User: How does a nanobody grip a largely helical surface where greasy side chains lie among charged and polar ones? It has to cover the first kind without stranding the others away from water.

The target is monooxygenase ycnE: MLTVIAQFSVKADKINDFLTQCQELIKHTRQETGCVSYELQQNSEQANHYVFIEQWKSKADLEQHFAMPHFTSIVPVLVEYCEQAPVVQTFQKVSE

The starting nanobody is: ELQLVESGGGLVQAGGSLTVSCAASGRTISTFGMGWSRQAPGKERELVAGINDKSETEYADTVKGRFTISRDNAKNTLYLQMNSLKPEDTAMYYCAAILRVSGPKFEYYWGQGTQVTVSG

Structure prediction before any mutation:
């Protein structure tokens, strides 16, 4: 089980556009057999900051996700709406 | 550094065909994921088509069966063949590319767009 935290700092005038593209990414990503969960959340203290909280069955499943056409076609558009490059970190389970 | 320049846009009659191109320079495109998006005045950006580094493709429902994404690695160029064009296909068409650097880190590149106008 692999957890991914992907953080996006969205340009204030692009938030609606960003969220629209995120809905398409979520729709396709949740259909991947390796995807356990894929959720977008807004930072409650910084309205233009968003995070994807993702759970993947394995590192190999996450690697497959990076190769999917929905990832490679949508993510550049998401990043174009951001103030800076996204910050993405991966975590592995330590406790049960 | 990869640079992307779109071309081939123009005015075309409804029912007609047009090919837009995205010429790449600075680096070869063979290992990139690439895609086309479009934006009409007053409308949201819409994904049109994508192609990954394994040449697997996806299309928006609105263009399936009419548009074909392809790339020619020898010419370092991405294409979008657009057939059976409709007035609602009128938009600025943008090329983008993504390359995986390491782990979850990527490089991103964007073109500046080419205008397609469908009349009639």
């Amino acid at each position: 089980m692999l957890t991914v935290i992907a953080q996006f700092s969205v340009k204030a005038d692009k938030i609606n556009d960003f969220l629209t593209q995120c809905q398409e990414l979520i729709k396709h990503t949740r259909q991947e057999t390796g995807c356990v969960s894929y959720e977008l959340q807004q930072n409650s203290e910084q309205a233009n900051h968003y995070v994807f909280i993702e759970q993947w069955k394995s590192k190999a499943d996450l690697e497959q996700h990076f190769a999917m056409p929905h990832f490679t076609s949508i993510v550049p558009v998401l990043v174009e709406y951001c103030e800076q490059a996204p910050v993405v970190q991966t975590f592995q389970k330590v406790s049960e | 550094e990869l640079q992307l320049v779109e071309s081939g846009g123009g005015l075309v009659q409804a029912g007609g065909s047009l090919t837009v191109s995205c010429a790449a320079s600075g680096r070869t495109i063979s290992t990139f994921g690439m895609g086309w998006s479009r934006q009409a005045p007053g409308k949201e950006r819409e994904l049109v088509a994508g192609i990954n580094d394994k040449s697997e493709t996806e299309y928006a429902d609105t263009v399936k069966g009419r548009f074909t994404i392809s790339r020619d690695n020898a010419k370092n160029t991405l294409y979008l063949q657009m057939n059976s064009l409709k007035p609602e296909d009128t938009a600025m068409y943008y090329c983008a590319a993504i390359l995986r650097v390491s782990g979850p880190k990527f490089e991103y590149y964007w073109g500046q767009g080419t205008q397609v106008t469908v009349s009639g």

Model: The starting binder lays Ile98, Phe106 and Tyr108 of its CDR3 loop across a target patch that includes Phe66, Phe71, Val75 and Pro76. Its CDR2 loop meets the target from Ala67 to His70, and framework residues extend the interface. Numbering runs sequentially along each chain, without an antibody scheme. All structures and binding changes here are computed rather than measured.

User: What happens with asparagine in place of the binder's Ile98?

Model: Predicted affinity is lower. Isoleucine at this CDR3 position rests against target Phe71, Thr72, Val75 and Pro76, while asparagine keeps only Thr72. A polar amide probably covers this mostly nonpolar patch poorly, and new framework contacts elsewhere do not make up for it. The starting design stays.

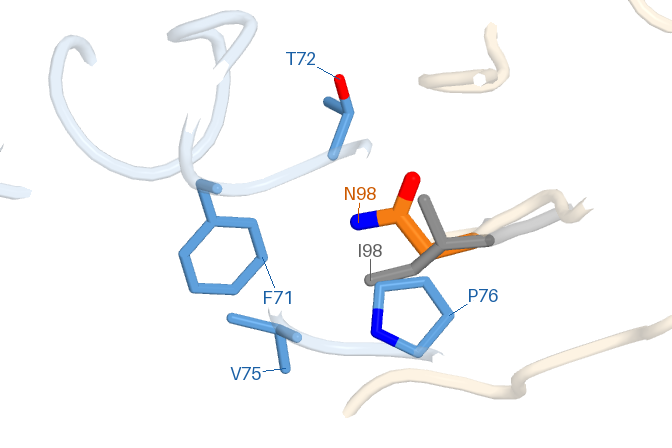
Asparagine in place of binder Ile98, with the old side chain gray, the new one orange, and target Phe71, Thr72, Val75 and Pro76 blue. Only one of the repeated predictions is pictured each time, with dashes for its possible hydrogen bonds; the text follows the consensus of the predictions, so the two can differ.

User: And alanine in place of Thr57, in CDR2?

Model: This variant ranks better and becomes the best design so far. Both side chains only graze target Pro69. The binder's framework Trp110 gains contact with target Pro76, but the contacts offer no clear explanation for the improvement. Ala57 is carried forward.

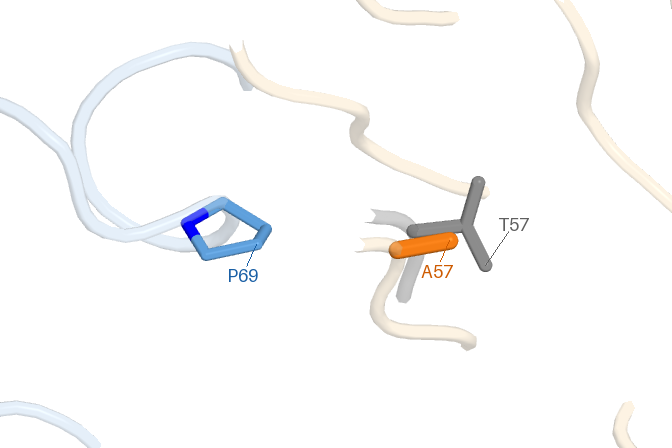
Alanine in place of binder Thr57, near target Pro69.

User: What about tyrosine in place of Ile98?

Model: Computed binding goes down sharply. Isoleucine fits against target Phe71, Thr72, Val75 and Pro76, whereas the tyrosine variant cannot be placed reliably on the target. The ring may be too large for the space, though that is only an inference. Ile98 stays.

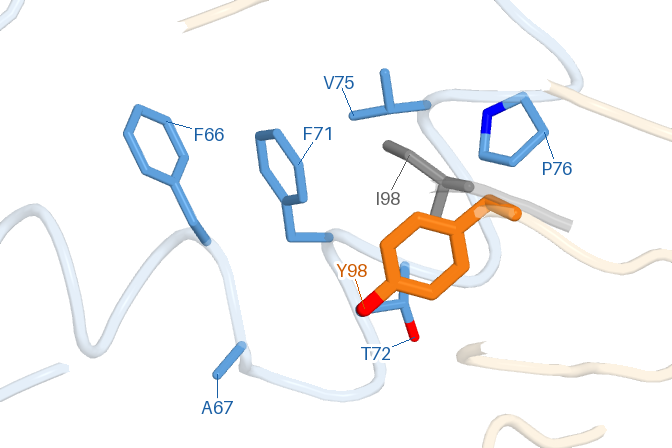
Tyrosine in place of binder Ile98, with target Phe66, Ala67, Phe71, Thr72, Val75 and Pro76.

User: How does methionine in place of Ile98 fare?

Model: It ranks worse than the best design so far. Methionine reaches the same target residues as isoleucine, so lost partners do not explain it. Taken with asparagine and tyrosine, it suggests that this spot prefers a compact, branched hydrocarbon, and isoleucine is kept.

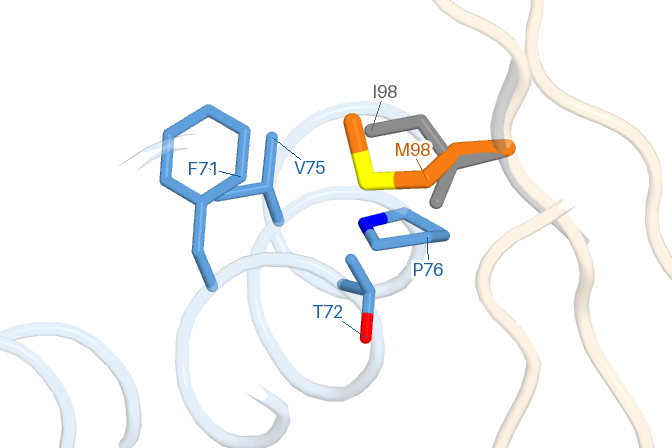
Methionine in place of binder Ile98, with target Phe71, Thr72, Val75 and Pro76.

User: What does serine in place of Gly33 do in CDR1?

Model: It is predicted to destabilize the complex greatly. Glycine scarcely meets target Thr72, while serine sits directly against it. An added contact need not be favorable: there may be too little room here for even a small side chain. Gly33 remains.

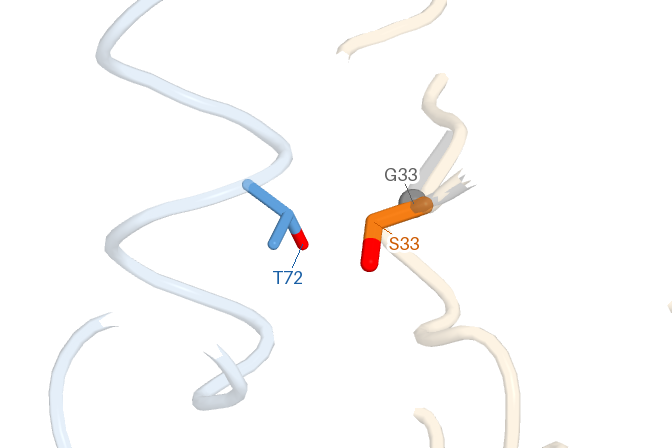
Serine in place of binder Gly33, beside target Thr72.

User: And methionine in place of Asn52, in CDR2?

Model: Predicted affinity is far lower, so Asn52 stays. Asparagine forms a hydrogen bond to the backbone of target Ala67, which methionine's side chain cannot donate. That loss is a plausible cause, but the variant's position is too uncertain to describe its contacts.

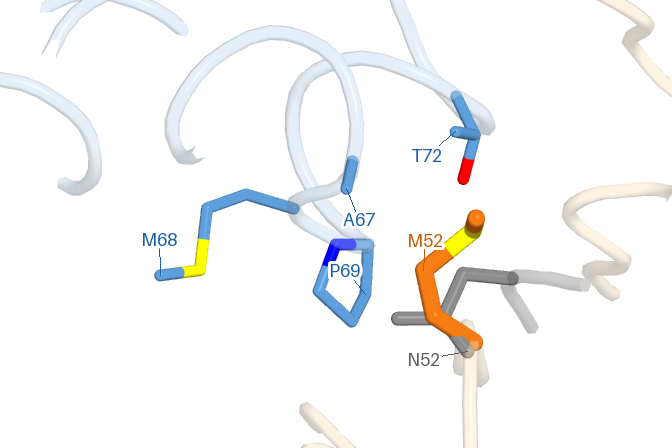
Methionine in place of binder Asn52, with target Ala67, Met68, Pro69 and Thr72.

User: What about glutamine in place of Glu58, in the same loop?

Model: The variant ranks far worse and is set aside. Glutamate touches target Pro69 and hydrogen-bonds to target His70, including its backbone. Glutamine, although similar in size, retains only the Pro69 contact. Letting go of His70 with nothing in return probably accounts for the drop.

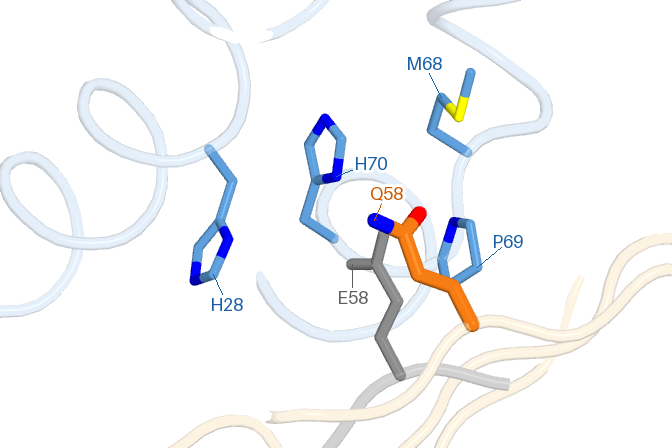
Glutamine in place of binder Glu58, with target His28, Met68, Pro69 and His70.

User: Suppose the binder has glutamate in place of Ala57 and arginine in place of Pro104?

Model: Together they are expected to hurt a great deal. In CDR2, glutamate just brushes target Pro69, as alanine does. In CDR3, proline lies against target Val88 and Thr90; arginine gives up Val88, reaches target Phe66 and adds a hydrogen bond to Thr90. Either new charge could be costly near nonpolar surface, but their effects cannot be separated. Neither mutation is kept.

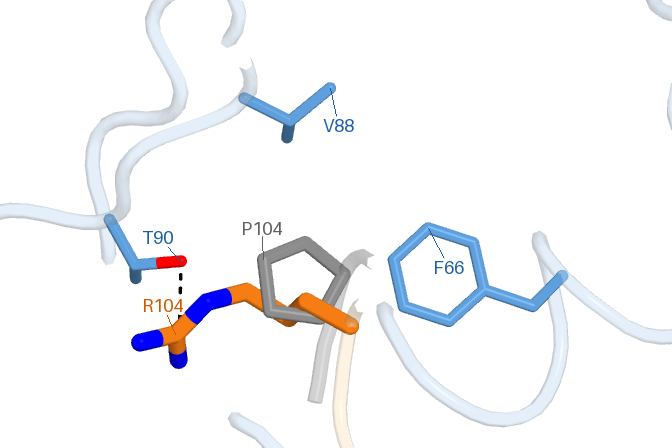
Arginine in place of binder Pro104, with target Phe66, Val88 and Thr90.

User: What happens with leucine in place of Gly50?

Model: Computed binding goes down steeply. This CDR2 glycine lightly touches target Pro69 and Ser73, and no dependable arrangement emerges with leucine. A likely reading is that the larger side chain obstructs the close approach that glycine allows. Gly50 is retained.

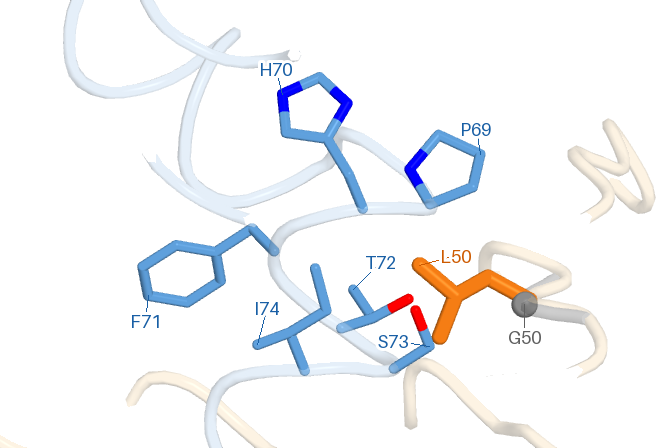
Leucine in place of binder Gly50, overlaid on the earlier design's pose, with target residues Pro69 through Ile74.

User: And leucine in place of Ile51, along with leucine in place of Glu56?

Model: This CDR2 pair ranks worse and is dropped. Position 51 stays at the fringe of target Pro69 and Thr72, while position 56 goes from skimming Pro69 to resting on it. Those contacts do not explain the decline, and either mutation could be responsible.

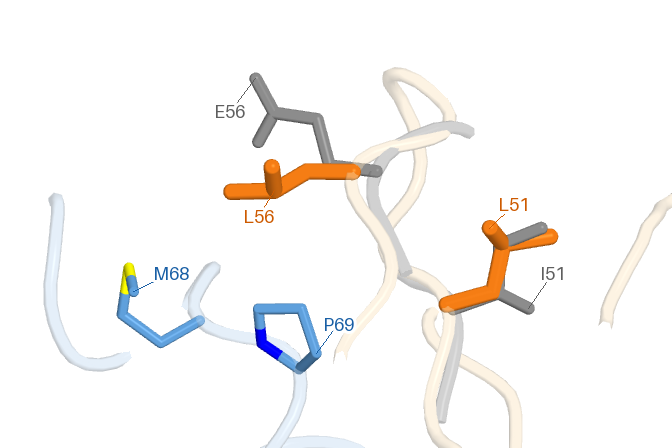
Leucines in place of binder Ile51 and Glu56, near target Met68 and Pro69.

User: In CDR3, what about leucine in place of Phe106 with glutamate in place of Tyr108?

Model: The pair is predicted to destabilize the complex severely. Phe106 covers target Phe66 and Phe71, and Tyr108 covers target Val75, Pro76 and Val79. The variant has no trustworthy modelled placement. Removing one aromatic ring and swapping the other for a charge plausibly spoils this nonpolar contact, though the share of each is unknown. Both rings stay.

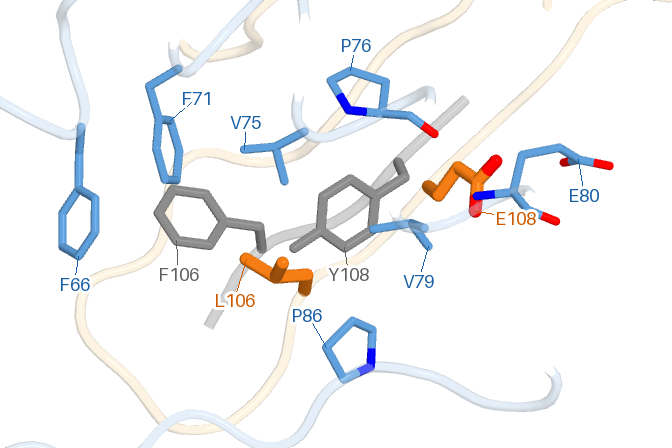
Leucine in place of binder Phe106 and glutamate in place of binder Tyr108, with target residues including Phe66, Phe71, Val75, Pro76 and Val79.

User: How about glutamine in place of Thr31 with phenylalanine in place of Glu58?

Model: Predicted affinity is higher, and both mutations join Ala57 in the best design so far. Position 31, in CDR1, has no consistent target contact before or after. Phenylalanine gives up glutamate's hydrogen bonds but spreads across target His28, Pro69, His70, Ser73 and Ile74. In the framework, binder Glu44 gains a salt bridge to target Lys14, while hydrogen bonds to target Thr20 and Gln21 disappear. The ring's broad coverage, which keeps His70 engaged, seems the likelier source of the gain, but no variant isolates it.

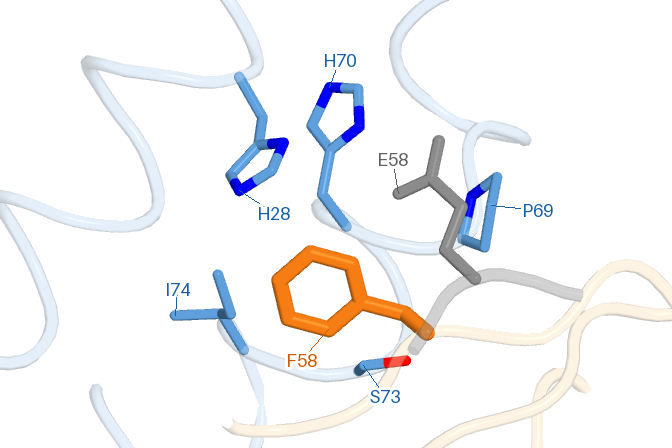
Phenylalanine in place of binder Glu58, with target His28, Pro69, His70, Ser73 and Ile74.

User: On this new background, what does serine in place of Gly33 do?

Model: It is expected to hurt, so glycine stays. Serine again turns a glancing touch with target Thr72 into a direct one, and now binder Asn52 and Glu56 lose contact with target Pro69. The extra bulk may nudge CDR2 away from the target.

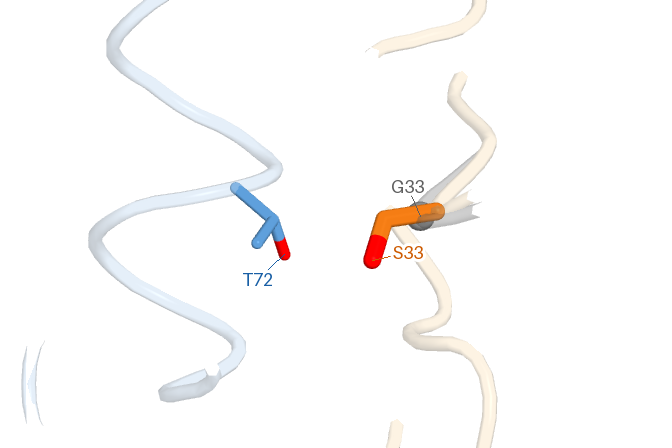
Serine in place of binder Gly33, next to target Thr72.

User: And valine in place of Tyr108?

Model: Computed binding is essentially unchanged. Tyrosine spans target Val75, Pro76 and Val79, while valine reaches only Pro76. A smaller nonpolar group therefore seems sufficient, although this does not reveal whether glutamate alone would be tolerated. The best design so far keeps Tyr108.

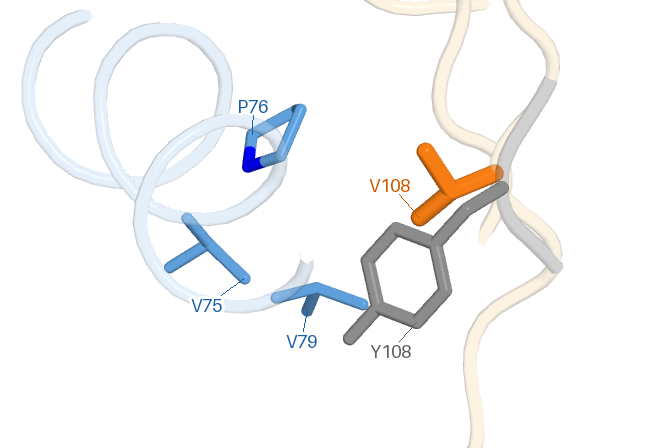
Valine in place of binder Tyr108, with target Val75, Pro76 and Val79.

User: What about isoleucine in place of Asn52?

Model: That variant ranks far worse. Asparagine hydrogen-bonds to the backbone of target Ala67 and leans on target Pro69; isoleucine trades these for contact with target Thr72. As with methionine, a nonpolar side chain apparently cannot stand in for the backbone hydrogen bond. Asn52 is kept.

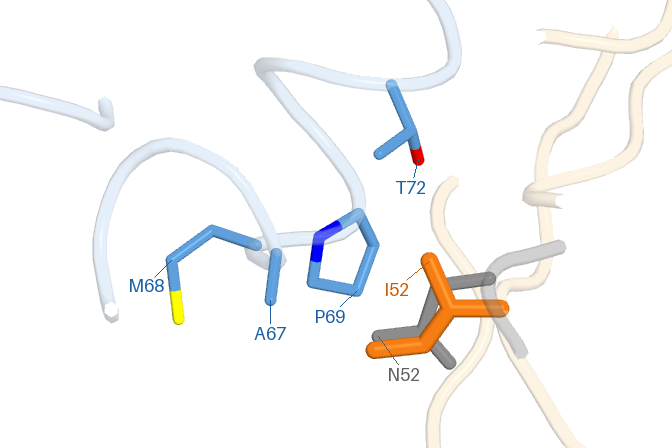
Isoleucine in place of binder Asn52, with target Ala67, Met68, Pro69 and Thr72.

User: How does leucine in place of Pro104 fare?

Model: It is predicted to stabilize the complex and is carried forward. In the best design so far, this CDR3 proline contacts only target Val88. Leucine keeps that contact and extends to target Phe66, Gln89 and Thr90. It probably buries more surface without bringing in a charge. Arginine also reaches Phe66, but it loses Val88 and comes paired with another mutation, so that comparison is only suggestive.

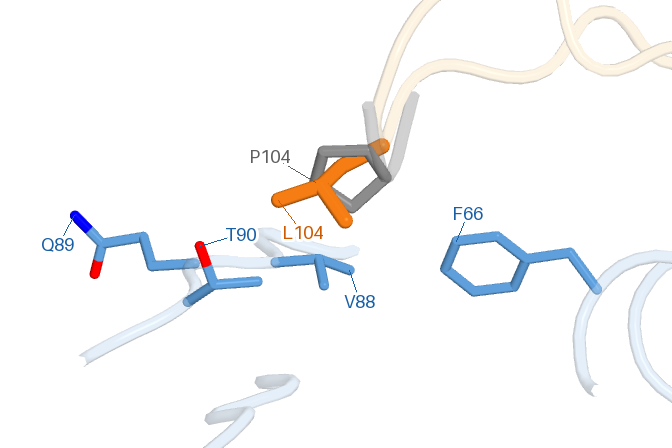
Leucine in place of binder Pro104, with target Phe66, Val88, Gln89 and Thr90.

User: Which design is best overall?

Model: It has glutamine in place of Thr31, alanine in place of Thr57, phenylalanine in place of Glu58 and leucine in place of Pro104. It ranks far better than the start, and its interface is predicted with confidence, although whether it really binds is unknown.

Its sequence is: ELQLVESGGGLVQAGGSLTVSCAASGRTISQFGMGWSRQAPGKERELVAGINDKSEAFYADTVKGRFTISRDNAKNTLYLQMNSLKPEDTAMYYCAAILRVSGLKFEYYWGQGTQVTVSG

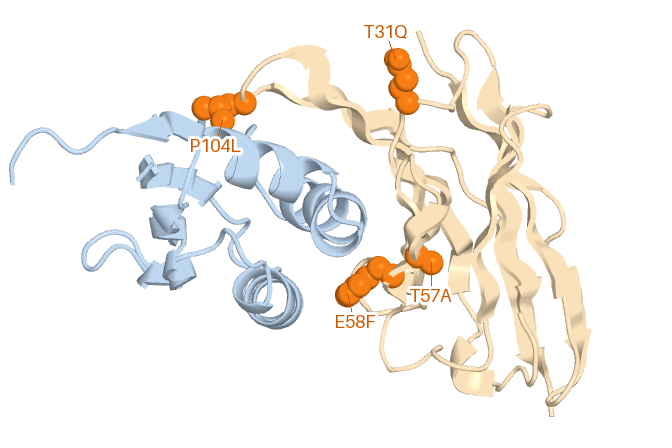
The whole final complex, with the target pale blue, the binder pale orange and the side chains that differ from the start as orange spheres.

User: So what does this target want from a binder?

Model: The predictions favor well-fitted nonpolar side chains in CDR3: isoleucine at 98 against target Thr72 and Pro76, and leucine at 104 between target Phe66 and the strand from Val88 to Thr90. Binder Phe106 covers target Phe66 and Phe71, though its individual importance is untested, and position 108 accepts tyrosine or valine.

In CDR2, they favor asparagine at 52 for its hydrogen bond to the target's Ala67 backbone, and a side chain at 58 that engages target His70, with phenylalanine present in the best design.

The predictions argue against adding bulk at binder Gly33 or Gly50, making position 52 nonpolar, putting glutamine at 58, or giving position 98 a polar, aromatic or more flexible side chain. New charges at 57, 104 and 108 also deserve caution, although that evidence comes only from paired mutations.